# Nanobody design against a DUF6265 domain-containing protein

The target, a DUF6265 domain-containing protein from Pseudomonadota: MIANIILLAGLGLAGPQEMPFGWLVGKWCTEPRGGRTTCETWEPMGSDQVMRGVTVTTSAKGARREPMRISGDAAGFVFHAEPAGQAATDFRAAAHDAAGQGITFVNAAHDYPQRIRYWREGEMLMAEISLADGGKPMRWAYRRVSR

The starting nanobody, numbered sequentially along its chain: QVQLQESGGGLVQAGGSLRLSCAASERTNKIELMGWFRQGPGKEREFAAAINLKLDITYYADSVKGRFTISRDNDKNTVYLQMNSLKPDDTAVYYCAASLDPYPEQHIYEDVVDYWGQGTQVTVSS

Backbone model:
């Protein structure tokens, strides 16, 4: 089996910031809004070539967890979304779409979103979903929290 | 306080159509998401369809895609659910739902709902 990851992400480097998606690793939270806080936590890419994350939305009604994953394959990277009570949906990125501190995943056959983007702006982690052409964007701005 | 008024439920034969309406009170200009959940006999309430009123982004459960269409009027106070090609499994109480919480979600869960309607019965006979 040919390895399913793109080695351009610096697999020989030490530390989370020097590994594939090192810039995404950590716990990231929004400011509270409408009684809700959303946090994304991303683990470093594992030896199985899977980067595991979770979104936790906390409110007065409790907490909801939504697991998610980024995996590598021969064609690039896949974002795996598995929302509760709905079918799993995969969004793909080519190797060249993982440039610098950003990545864009696409599934043009999905109704919405068709595009998922993550990137850094200074100390912020930005996330955006949209149509494939960038239309109808929704954007999050996350700050890193301790550990 | 937001009040939601559903209308348009009823009895219909399989293969038929119904159109549900939900009007929100004028006191609630801050509603950013409206939609429909449904509860069939002996089942948990489940998501059916929703619309983001700012961007006109629509969301559908897999079980209704291609058969149901959510829309809204120009003043954004009323949403409609056009239900075509109805099946006996669509039999349920349909609840209008609204959210003031504008935090965007990729998927619609019950925990984002701030206001519920009283529900309207839809019955699809074989």
């Amino acid at each position: 089996m040919i390895a399913n990851i793109i080695l351009l992400a610096g697999l020989g480097l030490a530390g989370p910031q020097e590994m594939p998606f090192g810039w995404l690793v950590g716990k990231w939270c929004t400011e509270p809004r409408g009684g809700r806080t959303t946090c994304e936590t991303w683990e470093p890419m594992g030896s199985d070539q899977v980067m595991r994350g979770v979104t936790v939305t906390t409110s007065a009604k409790g907490a909801r967890r939504e697991p998610m994953r980024i995996s590598g394959d021969a064609a690039g990277f896949v974002f795996h979304a598995e929302p509760a009570g709905q079918a799993a949906t995969d969004f793909r990125a080519a190797a060249h779409d993982a440039a610098g501190q950003g990545i864009t995943f696409v599934n043009a056959a999905h109704d919405y979103p068709q595009r998922i983007r993550y990137w850094r702006e200074g100390e912020m982690l930005m996330a955006e979903i949209s149509l494939a052409d960038g239309g109808k964007p929704m954007r999050w701005a996350y700050r890193r929290v301790s550990r | 306080q937001v009040q939601l008024q559903e209308s348009g439920g009823g009895l219909v034969q399989a293969g038929g159509s119904l159109r549900l309406s939900c009007a929100a009170s004028e006191r609630t200009n801050k509603i950013e998401l409206m939609g429909w959940f449904r509860q069939g006999p002996g089942k948990e309430r489940e998501f059916a369809a929703a619309i983001n009123l700012k961007l006109d982004i629509t969301y559908y459960a897999d079980s209704v895609k291609g058969r149901f269409t959510i829309s809204r009027d120009n003043d954004k106070n009323t949403v409609y659910l056009q239900m075509n090609s109805l099946k006996p499994d669509d039999t349920a109480v349909y609840y209008c739902a609204a959210s003031l919480d504008p935090y965007p979600e990729q998927h619609i869960y019950e925990d984002v709902v701030d206001y519920w309607g009283q529900g309207t019965q839809v019955t699809v006979s074989s």

All structures and changes in binding described here are computational predictions, unconfirmed by measurement.

## Trial 1

The binder mutations I57L (CDR2) and Y103D, Y109L and V112T (CDR3) together underperform the starting design by a wide margin in silico. No reliable pose emerges. In the starting design, Y109 packs against target R64 and A84 and hydrogen-bonds to target E66. Leucine lacks both ring and hydroxyl, though any of the mutations could be responsible.

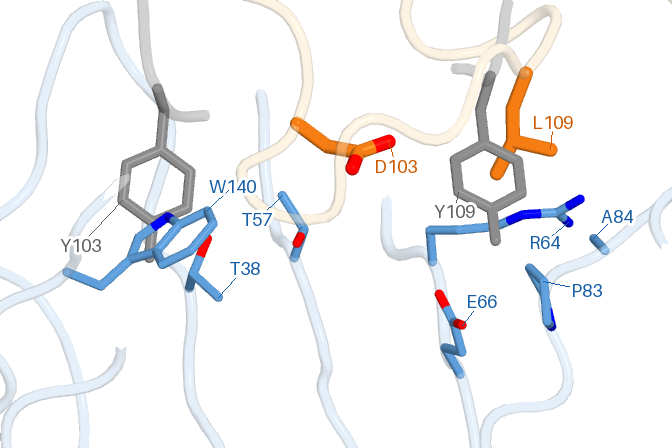
Y109L and Y103D near target R64, E66, A84 and W140, with old side chains gray, new ones orange and target residues blue. Dashes in these pictures mark polar contacts in a single prediction; some don't hold up in repeat predictions, and the text doesn't count them.

## Trial 2

With L55I in CDR2 and H107M, Y109N and D111Y in CDR3, predicted binding is much weaker. The model cannot place this binder with confidence. Tyrosine cannot keep the salt bridge between binder D111 and target R64, and asparagine is shorter than Y109, so both may loosen the hold on that arginine.

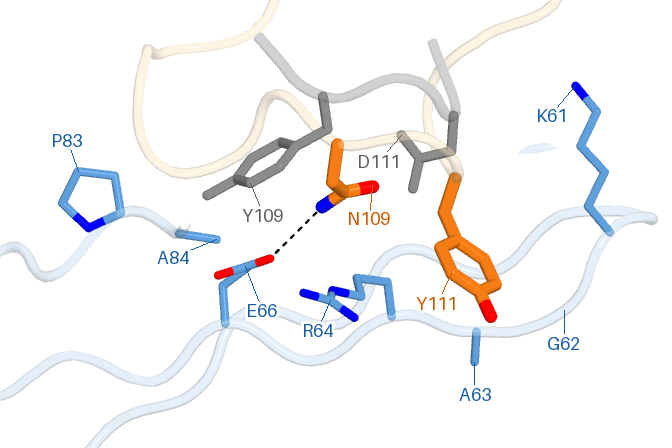
D111Y and Y109N near target K61, R64, E66 and A84.

## Trial 3

Combining L55F, Y59R, D101K and Y109T gives far weaker predicted binding. The pose is again uncertain. Binder D101 in CDR3 pairs with target R36, so lysine would turn attraction into repulsion, while threonine removes the Y109 ring. The starting sequence remains the working design.

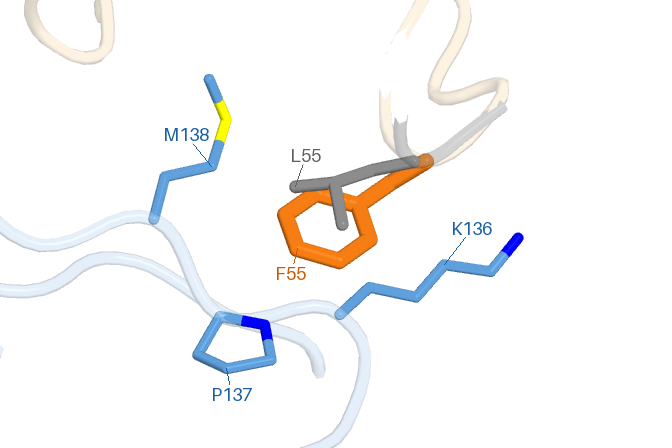
L55F near target K136, P137 and M138.

## Trial 4

The set L55Y, Y103S, E105N and V112E outperforms the working design in silico and replaces it.

Binder V112 offers only a backbone hydrogen bond to target R36, whereas E112 packs against R36 and forms a salt bridge with target R64. That compensates, plausibly, for the R64 bridge lost with E105N. Y55 keeps the leucine's packing on target M138 but not K136, and S103, like the tyrosine before it, makes only glancing contact. Binder framework residues Y60 and D62 gain hydrogen bonds to the target loop at G85 and Q86. No single mutation can take the credit.

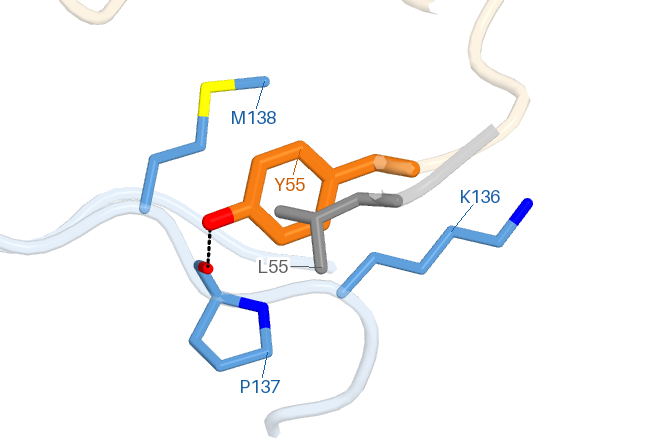
L55Y near target K136, P137 and M138.

## Trial 5

P104A, H107F, Y109T and V113I, all in CDR3, make predicted binding much weaker. No dependable complex is found. The mutations disturb binder P104 on target M138 and W140, H107 on target A84, and Y109 on target R64 and E66, leaving several possible causes.

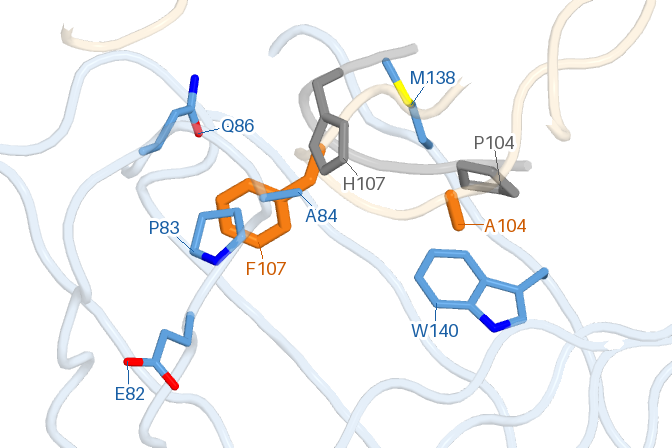
H107F and P104A, laid onto the earlier design's pose, near target A84, Q86, M138 and W140.

## Trial 6

H107R alone leaves predicted binding about the same. The binder's histidine packs on target A84, while arginine hydrogen-bonds to that residue's backbone, and binder D62 loses its bond to target G85. The position seems to accept either side chain. The working design keeps histidine.

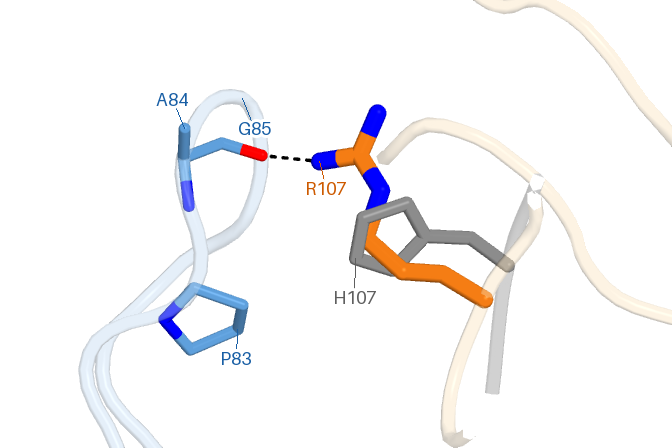
H107R near target P83, A84 and G85.

## Trial 7

D101E performs on a par with the working design in silico and is not kept. Binder D101 now forms a salt bridge with target R33. The longer glutamate contacts target G34 instead, retaining the backbone hydrogen bond to target R36. Binder E32 takes over the pairing with R33, which may offset the loss.

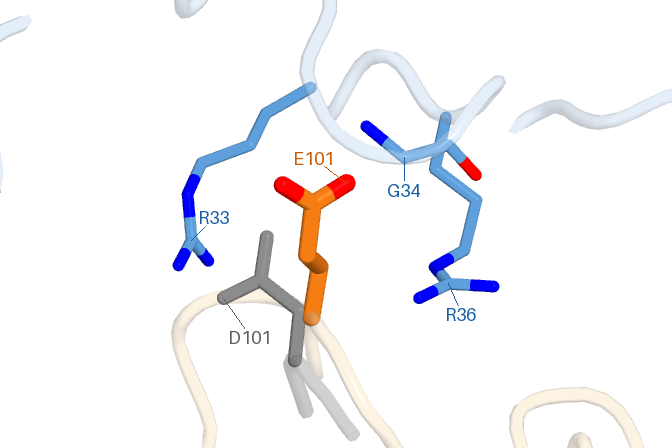
D101E near target R33, G34 and R36.

## Trial 8

Predicted binding is essentially unchanged by I57L, Y59F, D101V and N105D, which are not carried forward. The pose shifts. Binder L57 packs on target Y112 and K136 as isoleucine does, and F59 and D105 reach target Q86. V101 trades the R33 salt bridge for packing on target R36, with binder E32 again pairing with R33. An acid at binder 101 appears dispensable in this combination.

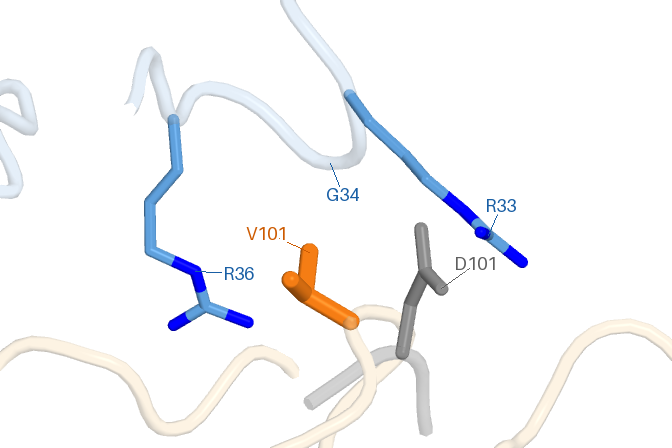
D101V near target R33, G34 and R36.

## Trial 9

E32I, in CDR1, underperforms in silico. Neither side chain contacts the target consistently. Binder D56 and Y60 lose backbone hydrogen bonds to target K136 and Q86, but that also happens in trial 8 without penalty, so the contacts do not explain this result.

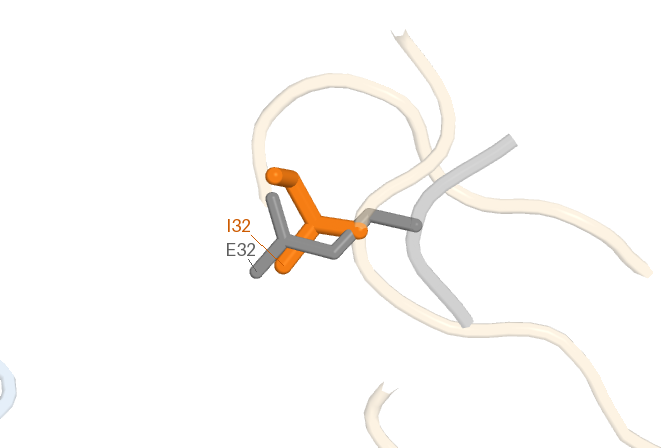
E32I, with no target residue close enough to be drawn.

## Trial 10

Predicted binding is weaker with Y55W. The binder's tyrosine rests on target M138, whereas tryptophan packs on target K136 and P137 and hydrogen-bonds to the P137 backbone. Binder D56 and Y60 again lose their backbone bonds. The larger ring may seat CDR2 less well despite its new contacts.

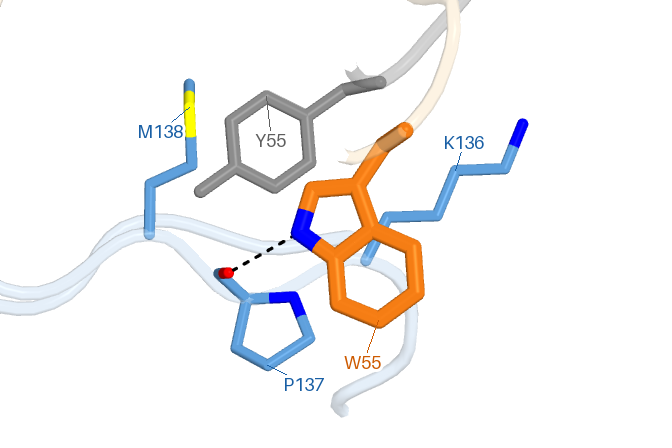
Y55W near target K136, P137 and M138.

## Trial 11

Together, N52F, Y109F, D111R and E112V underperform badly in silico. The pose shifts, and although binder F52 gains packing on target M138, F109 has no lasting contact. Binder positions 111 and 112 both lose their salt bridges to target R64, and R111 brings a positive charge against it. Losing this charge complementarity is a likely contributor.

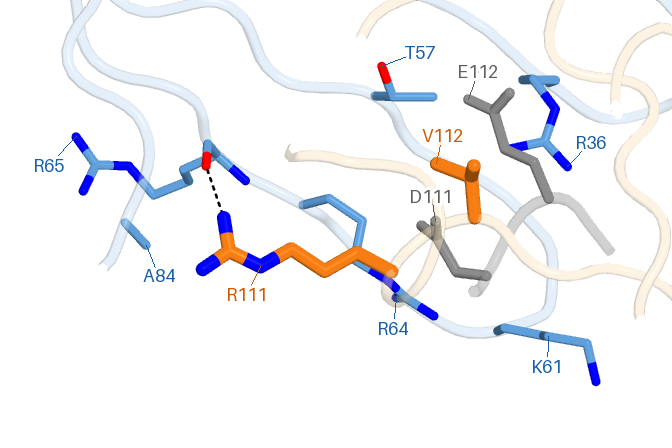
D111R and E112V near target R36, K61 and R64.

## Trial 12

Y55I, P104M, Q106L and H107W give weaker predicted binding. Binder I55 packs on target Y112, K136 and M138, and M104 on target A127 and W140. However, L106 gives up the glutamine's packing on target P83 and P113, and W107 leaves target A84. The added hydrophobic contact apparently fails to make up for these losses.

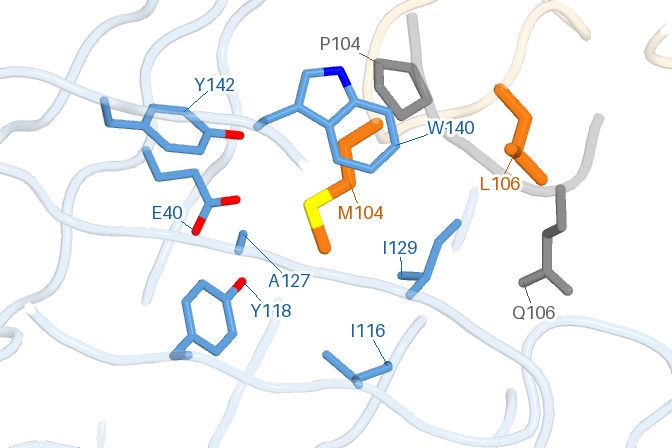
P104M and Q106L near target A127, I129 and W140.

## Trial 13

The variant with I57A, Q106G, Y109T and D111G falls far behind the working design in silico. It has no trustworthy pose. Every mutation shortens a contacting side chain, including those facing target R64, and the glycines may also make CDR3 more flexible.

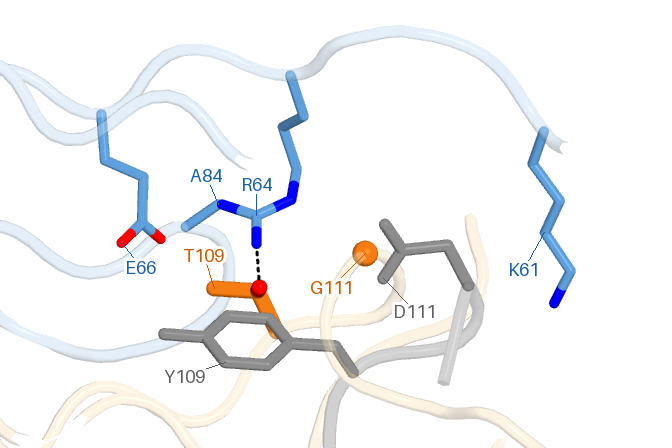
Y109T and D111G near target K61, R64, E66 and A84.

## Trial 14

I57Y by itself makes predicted binding much weaker. The binder's tyrosine keeps the isoleucine's packing on target Y112 and K136 and adds M138, so lost contacts are not the explanation. Since leucine is tolerated in trial 8, the site may suit a medium aliphatic side chain better than a bulky ring.

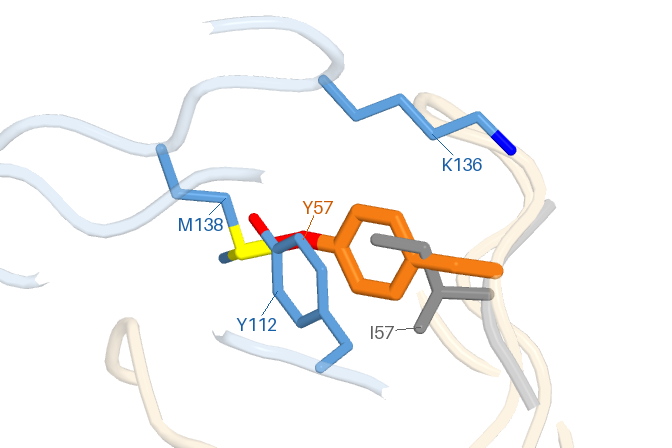
I57Y near target Y112, K136 and M138.

## Trial 15

The single mutation E112N underperforms in silico. The binder's salt bridge to target R64 becomes a neutral hydrogen bond, and packing on target R36 gives way to a backbone bond. This suggests that glutamate's charge, perhaps with its reach, matters between these arginines, and that V112E contributes to the gain in trial 4.

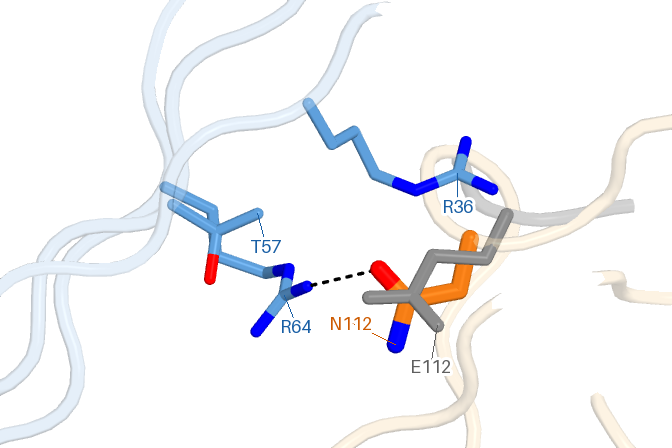
E112N near target R36, T57 and R64.

## Trial 16

With P104N, predicted binding is stronger, and this variant becomes the working design.

The binder's proline packs on target M138 and W140, while asparagine only brushes M138, so the benefit seems to arise elsewhere. Binder Y59 gains a hydrogen bond to the target A84 backbone and packs on target Q86, and binder D101 adds a salt bridge to target R36. Binder Y55 moves from target M138 to K136 and P137. Removing proline's constraint may let CDR3 settle differently, although alanine and methionine here bring no gain within their combinations.

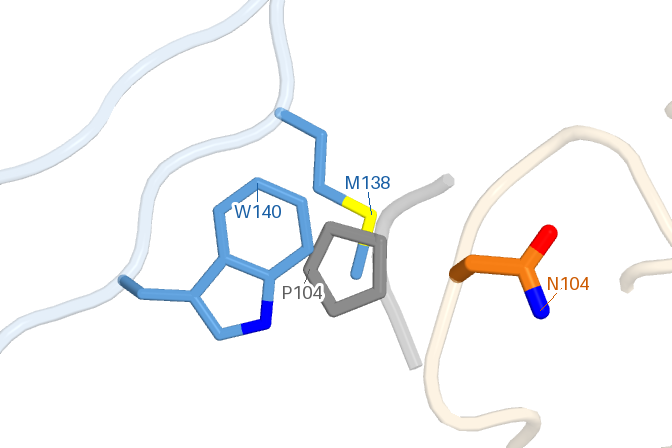
P104N near target M138 and W140.

## Trial 17

S103R, N105W, Y109E and D111M sharply underperform the new working design in silico. The pose shifts. Binder W105 packs widely, including on target I129 and W140, but charges conflict: R103 lies near target R33, and E109, though paired with target R64, lies near target E66. M111 swaps a salt bridge for packing. Repulsion and lost polar bonds probably outweigh the hydrophobic gains.

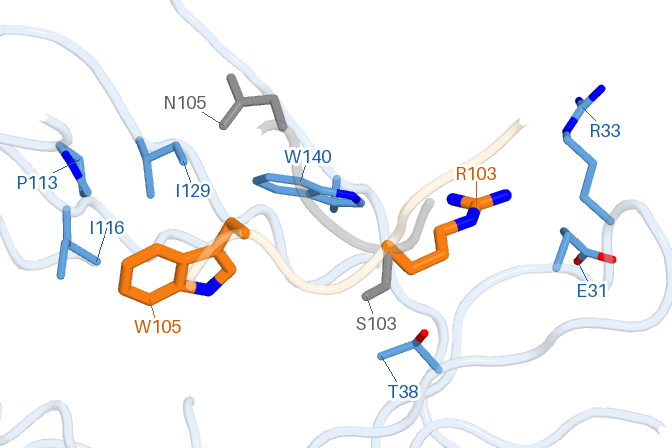
N105W and S103R near target R33, I129 and W140, with the old binder laid onto the new pose.

## Trial 18

Predicted binding is far weaker with Y55R, Y59R, D101I and Y109F. Binder R59 keeps the tyrosine's contacts, but R55 leaves target K136 and P137 for M138. I101 loses the salt bridges to target R33 and R36, and F109 still packs but cannot hydrogen-bond to target E66. These losses may add up, and the working design stands.

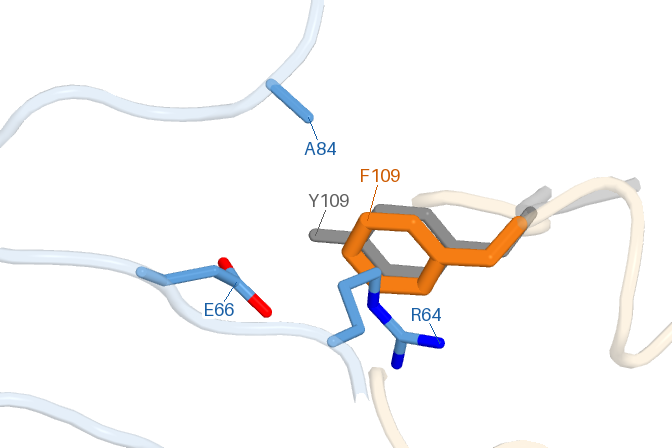
Y109F near target R64, E66 and A84.

## The final design

The best design is that of trial 16, carrying L55Y, Y103S, P104N, E105N and V112E. It far outperforms the starting design in silico and has a confidently modelled interface.

Its sequence: QVQLQESGGGLVQAGGSLRLSCAASERTNKIELMGWFRQGPGKEREFAAAINLKYDITYYADSVKGRFTISRDNDKNTVYLQMNSLKPDDTAVYYCAASLDPSNNQHIYEDEVDYWGQGTQVTVSS

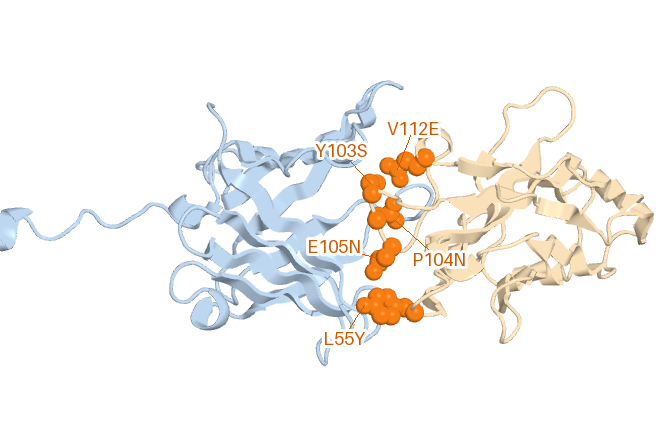
The final complex, with the target pale blue, the binder pale orange and side chains that differ from the start as orange spheres.

## What this target wants from a binder

The predictions favor an acidic CDR3 facing the target's arginines. Binder D111 and E112 pair with target R64, and the E112 preference is supported by a single mutation. Binder D101 pairs with target R33 and R36 but is more replaceable, and the small, polar S103 sits against target R36 and R64.

Tyrosine is favored at binder 109, where it packs on target R64 and A84 and hydrogen-bonds to target E66. Every variant replacing it does far worse in silico, although none changes it alone. Asparagine is preferred to proline at binder 104, and histidine or arginine serves at 107.

In CDR2, the models favor tyrosine at 55 against target K136 and P137, and isoleucine or possibly leucine at 57 against target Y112 and K136. Binder Y59, Y60 and D62 hold the target loop from A84 to A87, largely through backbone hydrogen bonds.

The predictions argue against tryptophan at binder 55, tyrosine at 57 and isoleucine at 32. With less certainty, they also disfavor positive charges near the target's arginines and trading polar contacts for hydrophobic bulk.